# Fitting a nanobody to the strands of ChpT

How does a protein grip a sheet of small and nonpolar side chains bordered by charged ones? Covering nonpolar surface releases ordered water, but burying a charge is costly unless it finds a partner. The C-terminal domain of the histidine phosphotransferase ChpT, from Paracoccaceae, poses this problem.

Target sequence: MTQDDLAGLVAVRICHDLVNPVGAIGNAADLMHELAGADTREELELVRQSATRASAMLRLLRLAFGAPADGTGGMSRSELHDVVMEGLGSRHVEMRWSGLEGPAVGLPAARCMALMALCGRSLLGMRGRITVTMAFDGAWPTGLAAEGESATLDADARAWLSGEPTHRLPEPRRVELALLPGALAAAGARLVSRSAPGSVLLTALPA

Starting nanobody: DVQLVESGGGLVQPGGSLRLSCAASESIFSINVMAWYRQGPGEQRELVAVILDDGDSAYADSVKGRFTISRDNAKNMVYLLMSNLRPEDTAVYYCNRFAREPWGQGTQVTVSS

Predicted complex (target, then binder):
Amino acid sequence: MTQDDLAGLVAVRICHDLVNPVGAIGNAADLMHELAGADTREELELVRQSATRASAMLRLLRLAFGAPADGTGGMSRSELHDVVMEGLGSRHVEMRWSGLEGPAVGLPAARCMALMALCGRSLLGMRGRITVTMAFDGAWPTGLAAEGESATLDADARAWLSGEPTHRLPEPRRVELALLPGALAAAGARLVSRSAPGSVLLTALPA
Amino acid sequence: DVQLVESGGGLVQPGGSLRLSCAASESIFSINVMAWYRQGPGEQRELVAVILDDGDSAYADSVKGRFTISRDNAKNMVYLLMSNLRPEDTAVYYCNRFAREPWGQGTQVTVSS
Repeated sequence: MTQDDLAGLVAVRICHDLVNPVGAIGNAADLMHELAGADTREELELVRQSATRASAMLRLLRLAFGAPADGTGGMSRSELHDVVMEGLGSRHVEMRWSGLEGPAVGLPAARCMALMALCGRSLLGMRGRITVTMAFDGAWPTGLAAEGESATLDADARAWLSGEPTHRLPEPRRVELALLPGALAAAGARLVSRSAPGSVLLTALPA
Repeated sequence: DVQLVESGGGLVQPGGSLRLSCAASESIFSINVMAWYRQGPGEQRELVAVILDDGDSAYADSVKGRFTISRDNAKNMVYLLMSNLRPEDTAVYYCNRFAREPWGQGTQVTVSS
């Protein structure tokens, strides 16, 4: 699996994630144009909501998939929480987070935590709960639990998360599963995954 | 759901040691990750240590080298051996399944001269 292969999948993933909110903006704008002079409050609200949704998704994807910063910067835990919460935004998924009152985390670690959140969302399925637990005084250990009726750690996900270099390429919607082990290694951590019925646990430990 | 009972806290002098215990009410040691947390006065619960079902473990930076987490899967027990205790370790200590409801009552550790 090469970096060029994963970059292409990331590009497709970003396009796929944005197609619905951008399409909704266009549809609402077309209808407002057709209704010129009429009450268009509902259409304008749809534009506002869709733009907000697209912006939130983009912030999360930039953090998770973007190029690493040089490592001198950090992100407050509350900002990281907000980027993840707003970017994953779903009325079907409850998000819980502990350890928010600790110090800022370095950008490489923040990227890993955003990737862990995307992985948890992917493994959760349609609905459930994601719980993130951060160490009080540093980036690691950090854990993520995805709990829901459909939460599963299938054989492909297990292979990608273990960093198996010869495993097949993921679909674009699952690309984060292949990216996470390398990102953690670059941040000085390693990943352990575990599962039980209705539960998947991702734990980042110091290397 | 699993009920968790913490014990082993107490009053200890700086430099002393304590061993905390956590008993699970159910036999489910398919629980892949267990953790110890602590909560000081007016603070949020904070993660102290984690242990996986295979014994692999990790610690918050401030407790590395002083605390040891362990588990006995056959007895449904998790332990925290705390040594070289400092006044800043004073807190209520909880064990948990990675910050999931419900929480136990916790066990008080007080380090003072």

All structures and binding effects here, however believable, are computed rather than measured. Numbering runs sequentially along each chain, not by an antibody scheme. Every replacement is in the binder, and each candidate is compared with the reference, the best design so far.

## D54G/D56E/A58L

What happens when D54G/D56E/A58L reshapes CDR2? The candidate scores far below the starting design, with no reliable pose. Binder Asp54 and Asp56 had formed salt bridges with target Arg194 and Arg190, while Ala58 rested on target Pro141 and Pro206. Glycine removes a charge and loosens the loop, which may contribute.

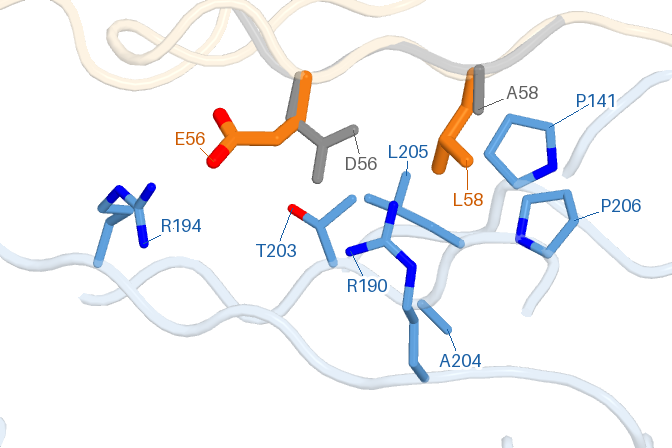
A58L and D56E, laid onto the earlier pose near target Pro141, Arg190 and Pro206, with old side chains gray, new ones orange and target residues blue. In every panel, a dashed line is a polar contact in that particular model; a bond that most other predictions lack is treated as absent in the text.

## A58W/A99P/R100L

How does A58W/A99P/R100L, spanning CDR2 and CDR3, fare? It is computed to be strongly favorable and becomes the reference.

Binder Trp58 adds target Ala135 to the two prolines that alanine touched. Where Ala99 only grazed the sheet, binder Pro99 makes a backbone hydrogen bond to target Thr133 and lies against Gly143, Leu144, Ala145 and Leu201. Binder Leu100 gives up arginine's salt bridge to target Glu147 and hydrogen bond to Ser199. Broader nonpolar burial plausibly outweighs these losses, but the pose also shifts, and no single replacement can take the credit.

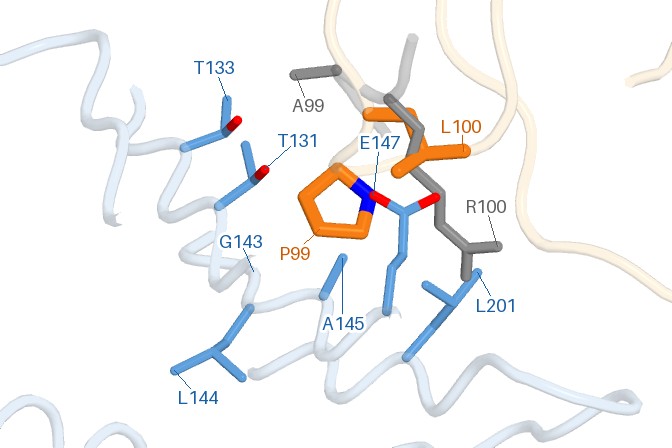
A99P and R100L near target Thr133, Ala145 and Glu147, with the old binder laid onto the new pose.

## V33L/P99I

What of V33L/P99I, in CDR1 and CDR3? This pair scores far below the reference and yields no dependable pose. Binder Val33 only brushed target Val192 and Thr203, whereas Pro99 sat snugly on the sheet. Isoleucine is also nonpolar, but lacks the ring that restrains the backbone.

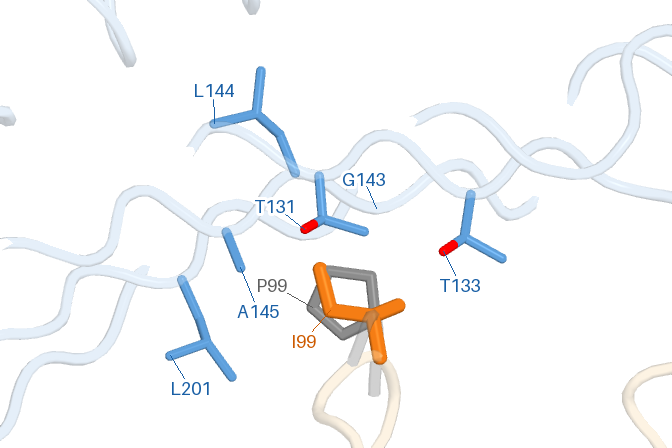
P99I near target Thr133, Gly143 and Leu201.

## I31F/D53V

Where does I31F/D53V leave the design? It scores above the reference and takes its place. Binder Phe31 makes a backbone hydrogen bond to target Arg194, which Ile31 barely reached, while Val53 surrenders aspartate's salt bridge to that arginine. The bridge appears dispensable, perhaps because water competes well for exposed charges.

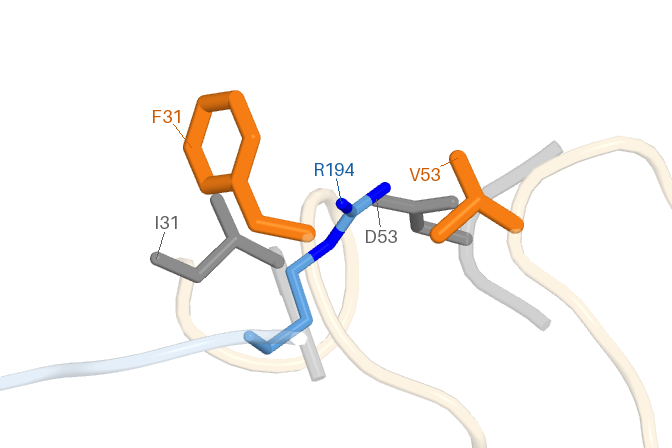
I31F and D53V beside target Arg194.

## F98L/P99I

Can CDR3 take two aliphatic side chains, F98L/P99I? The change is computed to be strongly unfavorable, and the pose becomes uncertain. Binder Phe98 had spread across target Thr133, Pro141, Thr142, Gly143 and Thr203. Leucine offers no flat ring for that surface, though the simultaneous loss of Pro99 could suffice.

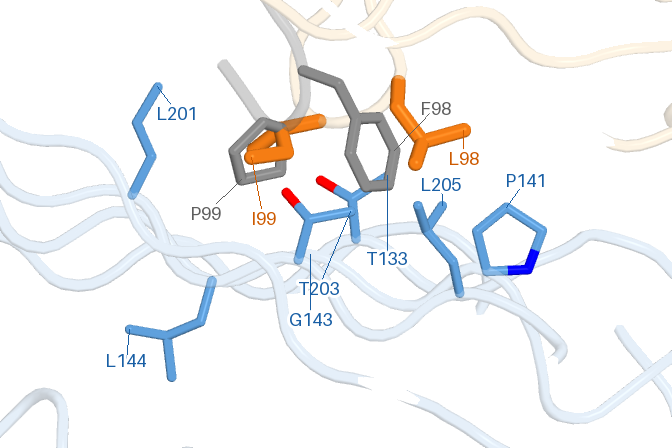
P99I and F98L near target Thr133, Pro141 and Leu201.

## D56Y/P99G

And if D56Y/P99G brings in tyrosine and glycine? The candidate scores far below the reference, without a trustworthy pose. Binder Asp56 can no longer supply its charge to target Arg190, and glycine offers neither the packing surface nor the stiffness of Pro99.

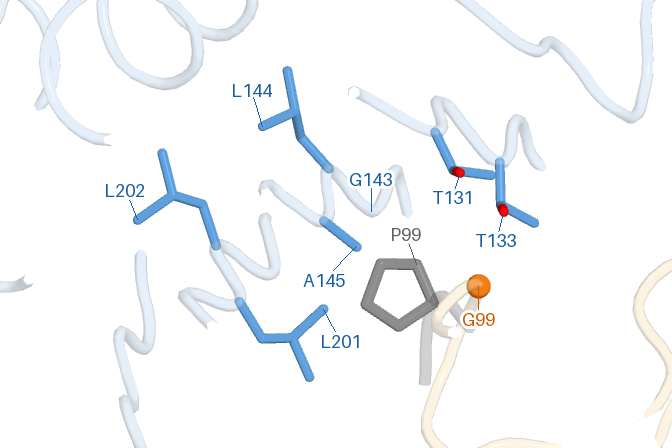
P99G near target Thr133, Leu144 and Ala145.

## F31Y/W58Y/F98Y

What do three tyrosines, F31Y/W58Y/F98Y, do? Together they are computed to be strongly unfavorable.

Binder Tyr31 keeps the backbone bond to target Arg194 and packs against it, but Tyr58 loses tryptophan's contact with target Ala135. Binder Tyr98 hydrogen-bonds to the backbone of target Thr133 and Gly143, while leaving Pro141 and Thr142. Several framework contacts also disappear. The new hydrogen bonds probably fail to repay the lost packing.

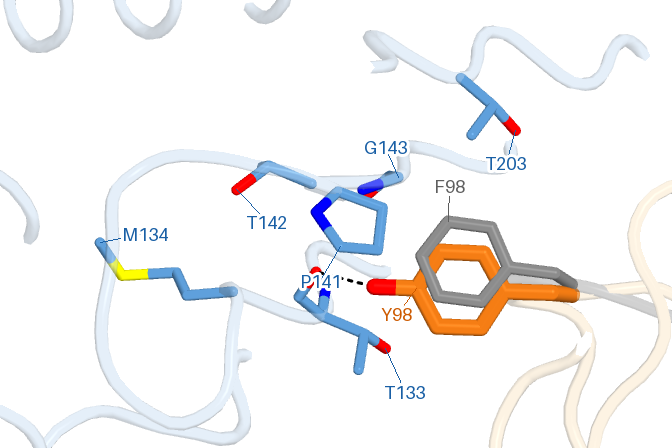
F98Y near target Thr133, Pro141 and Gly143.

## W58L/F98Y/E101A

How does W58L/F98Y/E101A compare? It scores far below the reference, and no pose is credible. Binder Glu101 had paired with target Arg96 and packed on Thr131. Alanine removes that charge while both Trp58 and Phe98 are altered, so the causes cannot be separated.

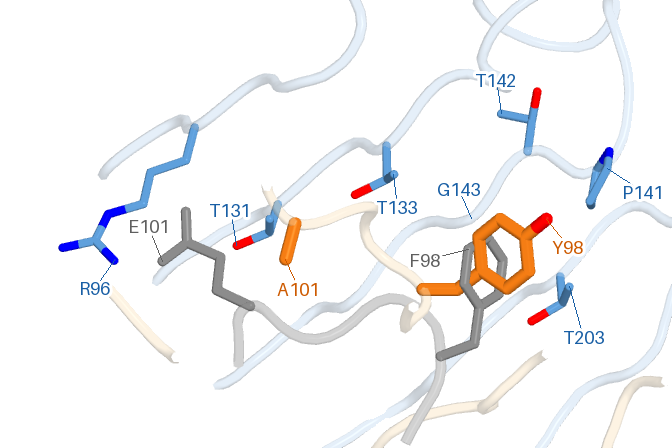
F98Y and E101A near target Arg96, Thr131 and Thr133.

## V50A/L52K/F98P

What follows from V50A/L52K/F98P? The combination is computed to be strongly unfavorable, with the pose unresolved. Binder Val50 made only glancing contact, but Leu52 lay on target Leu205, an awkward neighbor for a charged lysine. Proline also removes the broad ring of binder Phe98.

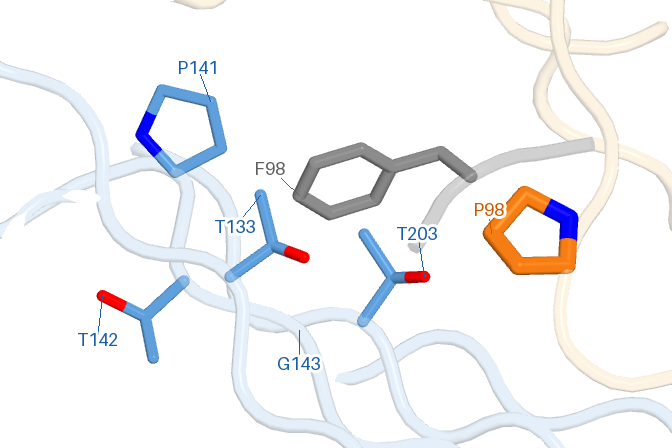
F98P, laid onto the earlier pose near target Pro141, Gly143 and Thr203.

## D56N/L100I

Do the conservative replacements D56N/L100I matter? The candidate scores below the reference. Binder Ile100 touches target Glu147 and Leu201, as leucine did, but neutral Asn56 loses the salt bridge to target Arg190 and gains nothing in return. That is a plausible cost, although binder Glu101 also slips off target Thr131.

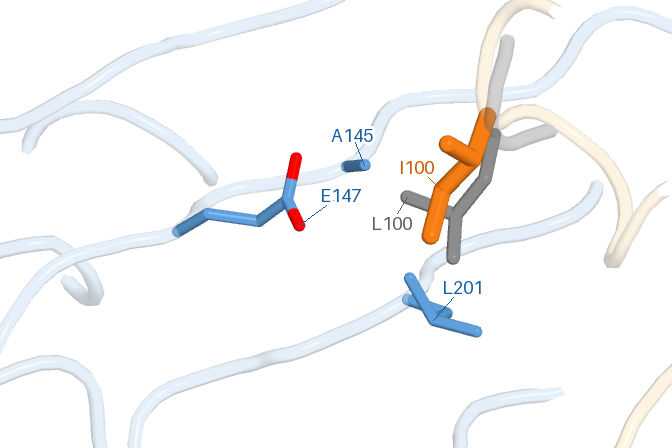
L100I beside target Ala145, Glu147 and Leu201.

## F31N/V53A/P99A

What comes of smaller side chains in all three loops, F31N/V53A/P99A? The result scores far below the reference and has no reliable pose. Binder Phe31 met target Arg194 through its backbone and Val53 hardly touched it, so suspicion falls mainly on losing the closely packed Pro99.

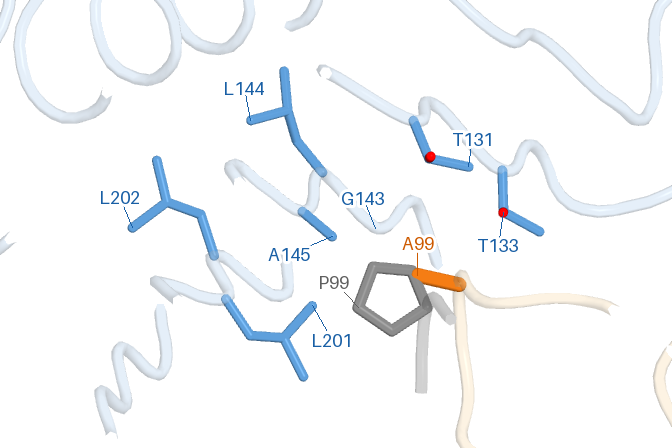
P99A near target Thr133, Gly143 and Leu201.

## W58A/P99A

Suppose W58A/P99A restores two starting alanines: what then? The reversal is computed to be strongly unfavorable, leaving the pose in doubt. It removes the binder's rings from target Ala135 and the strand around Gly143. Since Leu100 remains, that replacement seems unable to sustain the earlier gain without them.

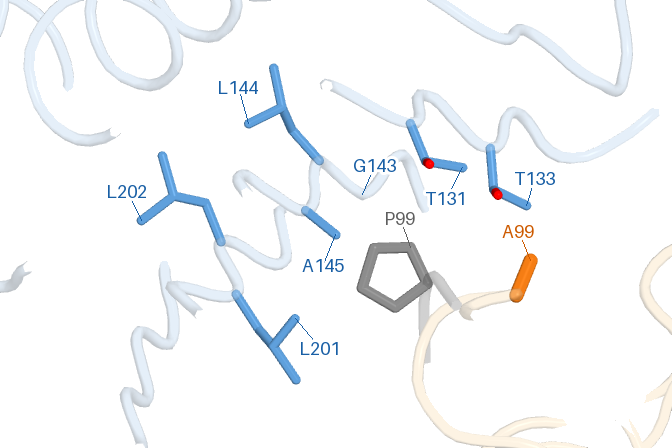
P99A, laid onto the earlier pose near target Gly143, Leu144 and Ala145.

## V33L/P99S

How does serine serve in V33L/P99S? This candidate scores far below the reference, with no convincing pose. Serine is flexible and polar where binder Pro99 met target Leu144 and Leu201. Losing the ring fits every failure at position 99, though Leu33 may contribute here.

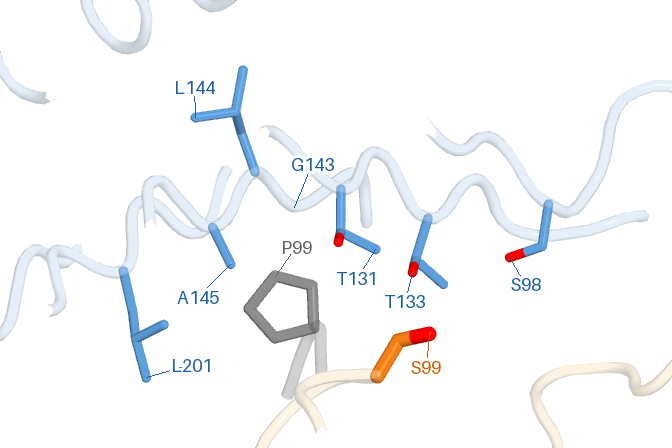
P99S, laid onto the earlier pose near target Thr133, Leu144 and Leu201.

## F31I/L52A/D56F

What is the effect of F31I/L52A/D56F? It is computed to be favorable, and this candidate becomes the reference.

Binder Phe56 trades the salt bridge with target Arg190 for packing on Leu205 and Pro206, while the smaller Ala52 withdraws from Leu205, possibly making room. Binder Asp54 takes over the bridge to Arg190, and Val33 settles on target Thr203. Unlike asparagine, phenylalanine thus brings new packing in exchange for the charge. Binder Ile31 keeps the backbone bond to target Arg194, so that bond needs no aromatic ring.

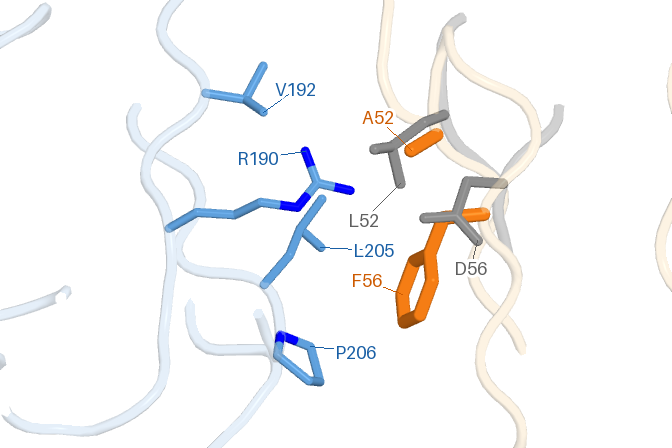
D56F and L52A near target Arg190, Leu205 and Pro206.

## I31V/F56Y/F98M

How do the related side chains of I31V/F56Y/F98M perform? They score far below the reference. Binder Val31 retains its backbone bond, and Tyr56 adds packing on target Arg190 and a hydrogen bond to the Pro206 backbone. However, binder Met98 holds only target Pro141 and Thr142, abandoning Thr133, Gly143 and Thr203, and binder Pro99 leaves target Leu201. Thinner CDR3 packing is the likeliest explanation.

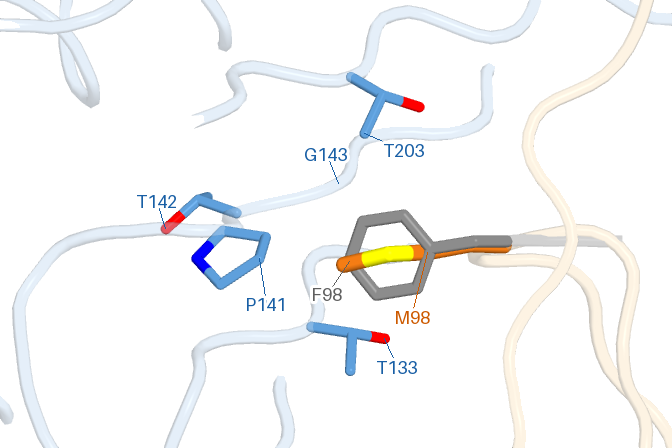
F98M near target Thr133, Pro141 and Thr142.

## F98E/P99L/E101Y

What if F98E/P99L/E101Y rewrites CDR3? The change is computed to be strongly unfavorable, and no dependable pose emerges. Glutamate brings a charge where binder Phe98 covered uncharged surface, leucine displaces Pro99, and tyrosine cannot reproduce the salt bridge from binder Glu101 to target Arg96.

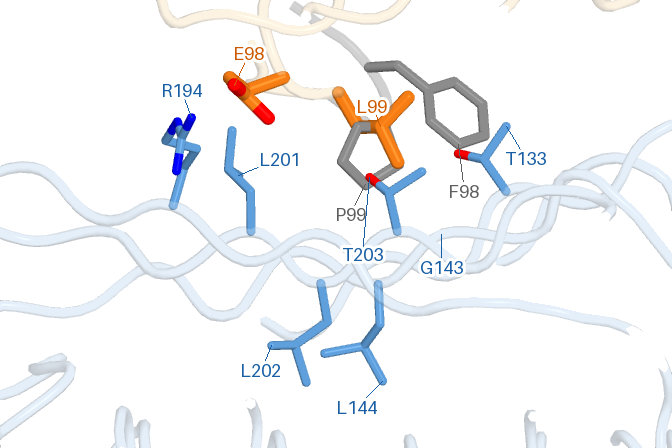
P99L and F98E, laid onto the earlier pose near target Thr133, Gly143 and Leu201.

## N32D/D54P

Where does N32D/D54P stand? It scores below the reference. Binder Asp32 forms a salt bridge with target Arg194, which asparagine only brushed, but Pro54 loses the bridge to target Arg190 and has no steady contact. The two pairings may be unequal, or proline may distort CDR2; the contacts do not decide.

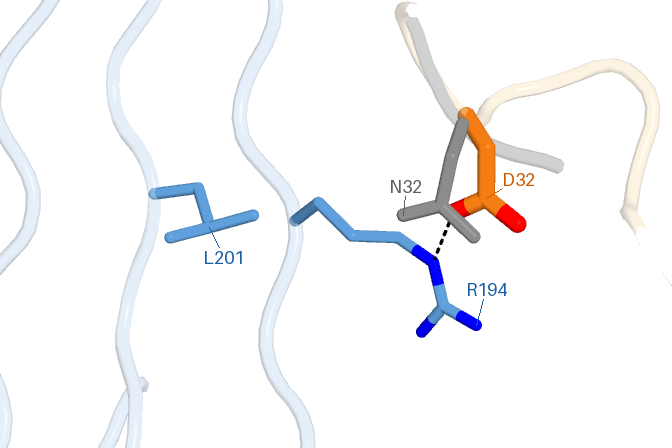
N32D beside target Arg194 and Leu201.

## What this target wants

The best design carries L52A/D53V/D56F/A58W/A99P/R100L. It scores far above the start, and its predicted interface is confident.

Final nanobody: DVQLVESGGGLVQPGGSLRLSCAASESIFSINVMAWYRQGPGEQRELVAVIAVDGFSWYADSVKGRFTISRDNAKNMVYLLMSNLRPEDTAVYYCNRFPLEPWGQGTQVTVSS

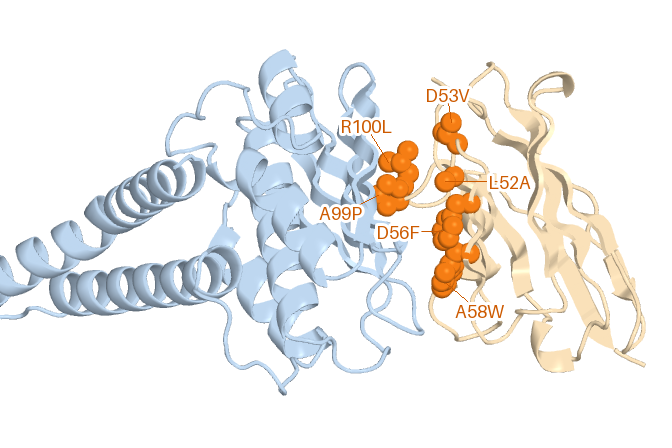
The whole final complex, with the target pale blue, the binder pale orange and side chains that differ from the start as orange spheres.

The predictions favor a nonpolar core in binder CDR3: a flat Phe98 over target Thr133 and Pro141 to Gly143, a rigid Pro99 against the neighboring strand surface, and Leu100 on target Glu147 and Leu201. In CDR2 they favor aromatic rings, with Trp58 on target Ala135 and Pro141, and Phe56, accompanied by a small Ala52, on target Leu205 and Pro206.

At the rim, they favor acidic binder residues at 54 and 101, facing target Arg190 and Arg96, and a backbone hydrogen bond from binder position 31 to target Arg194. They argue against giving up core packing for extra hydrogen bonds, or dropping a salt bridge with nothing in exchange. Above all, they discourage replacing binder Phe98 or Pro99: every candidate that does so scores far below its reference, although always with other replacements alongside.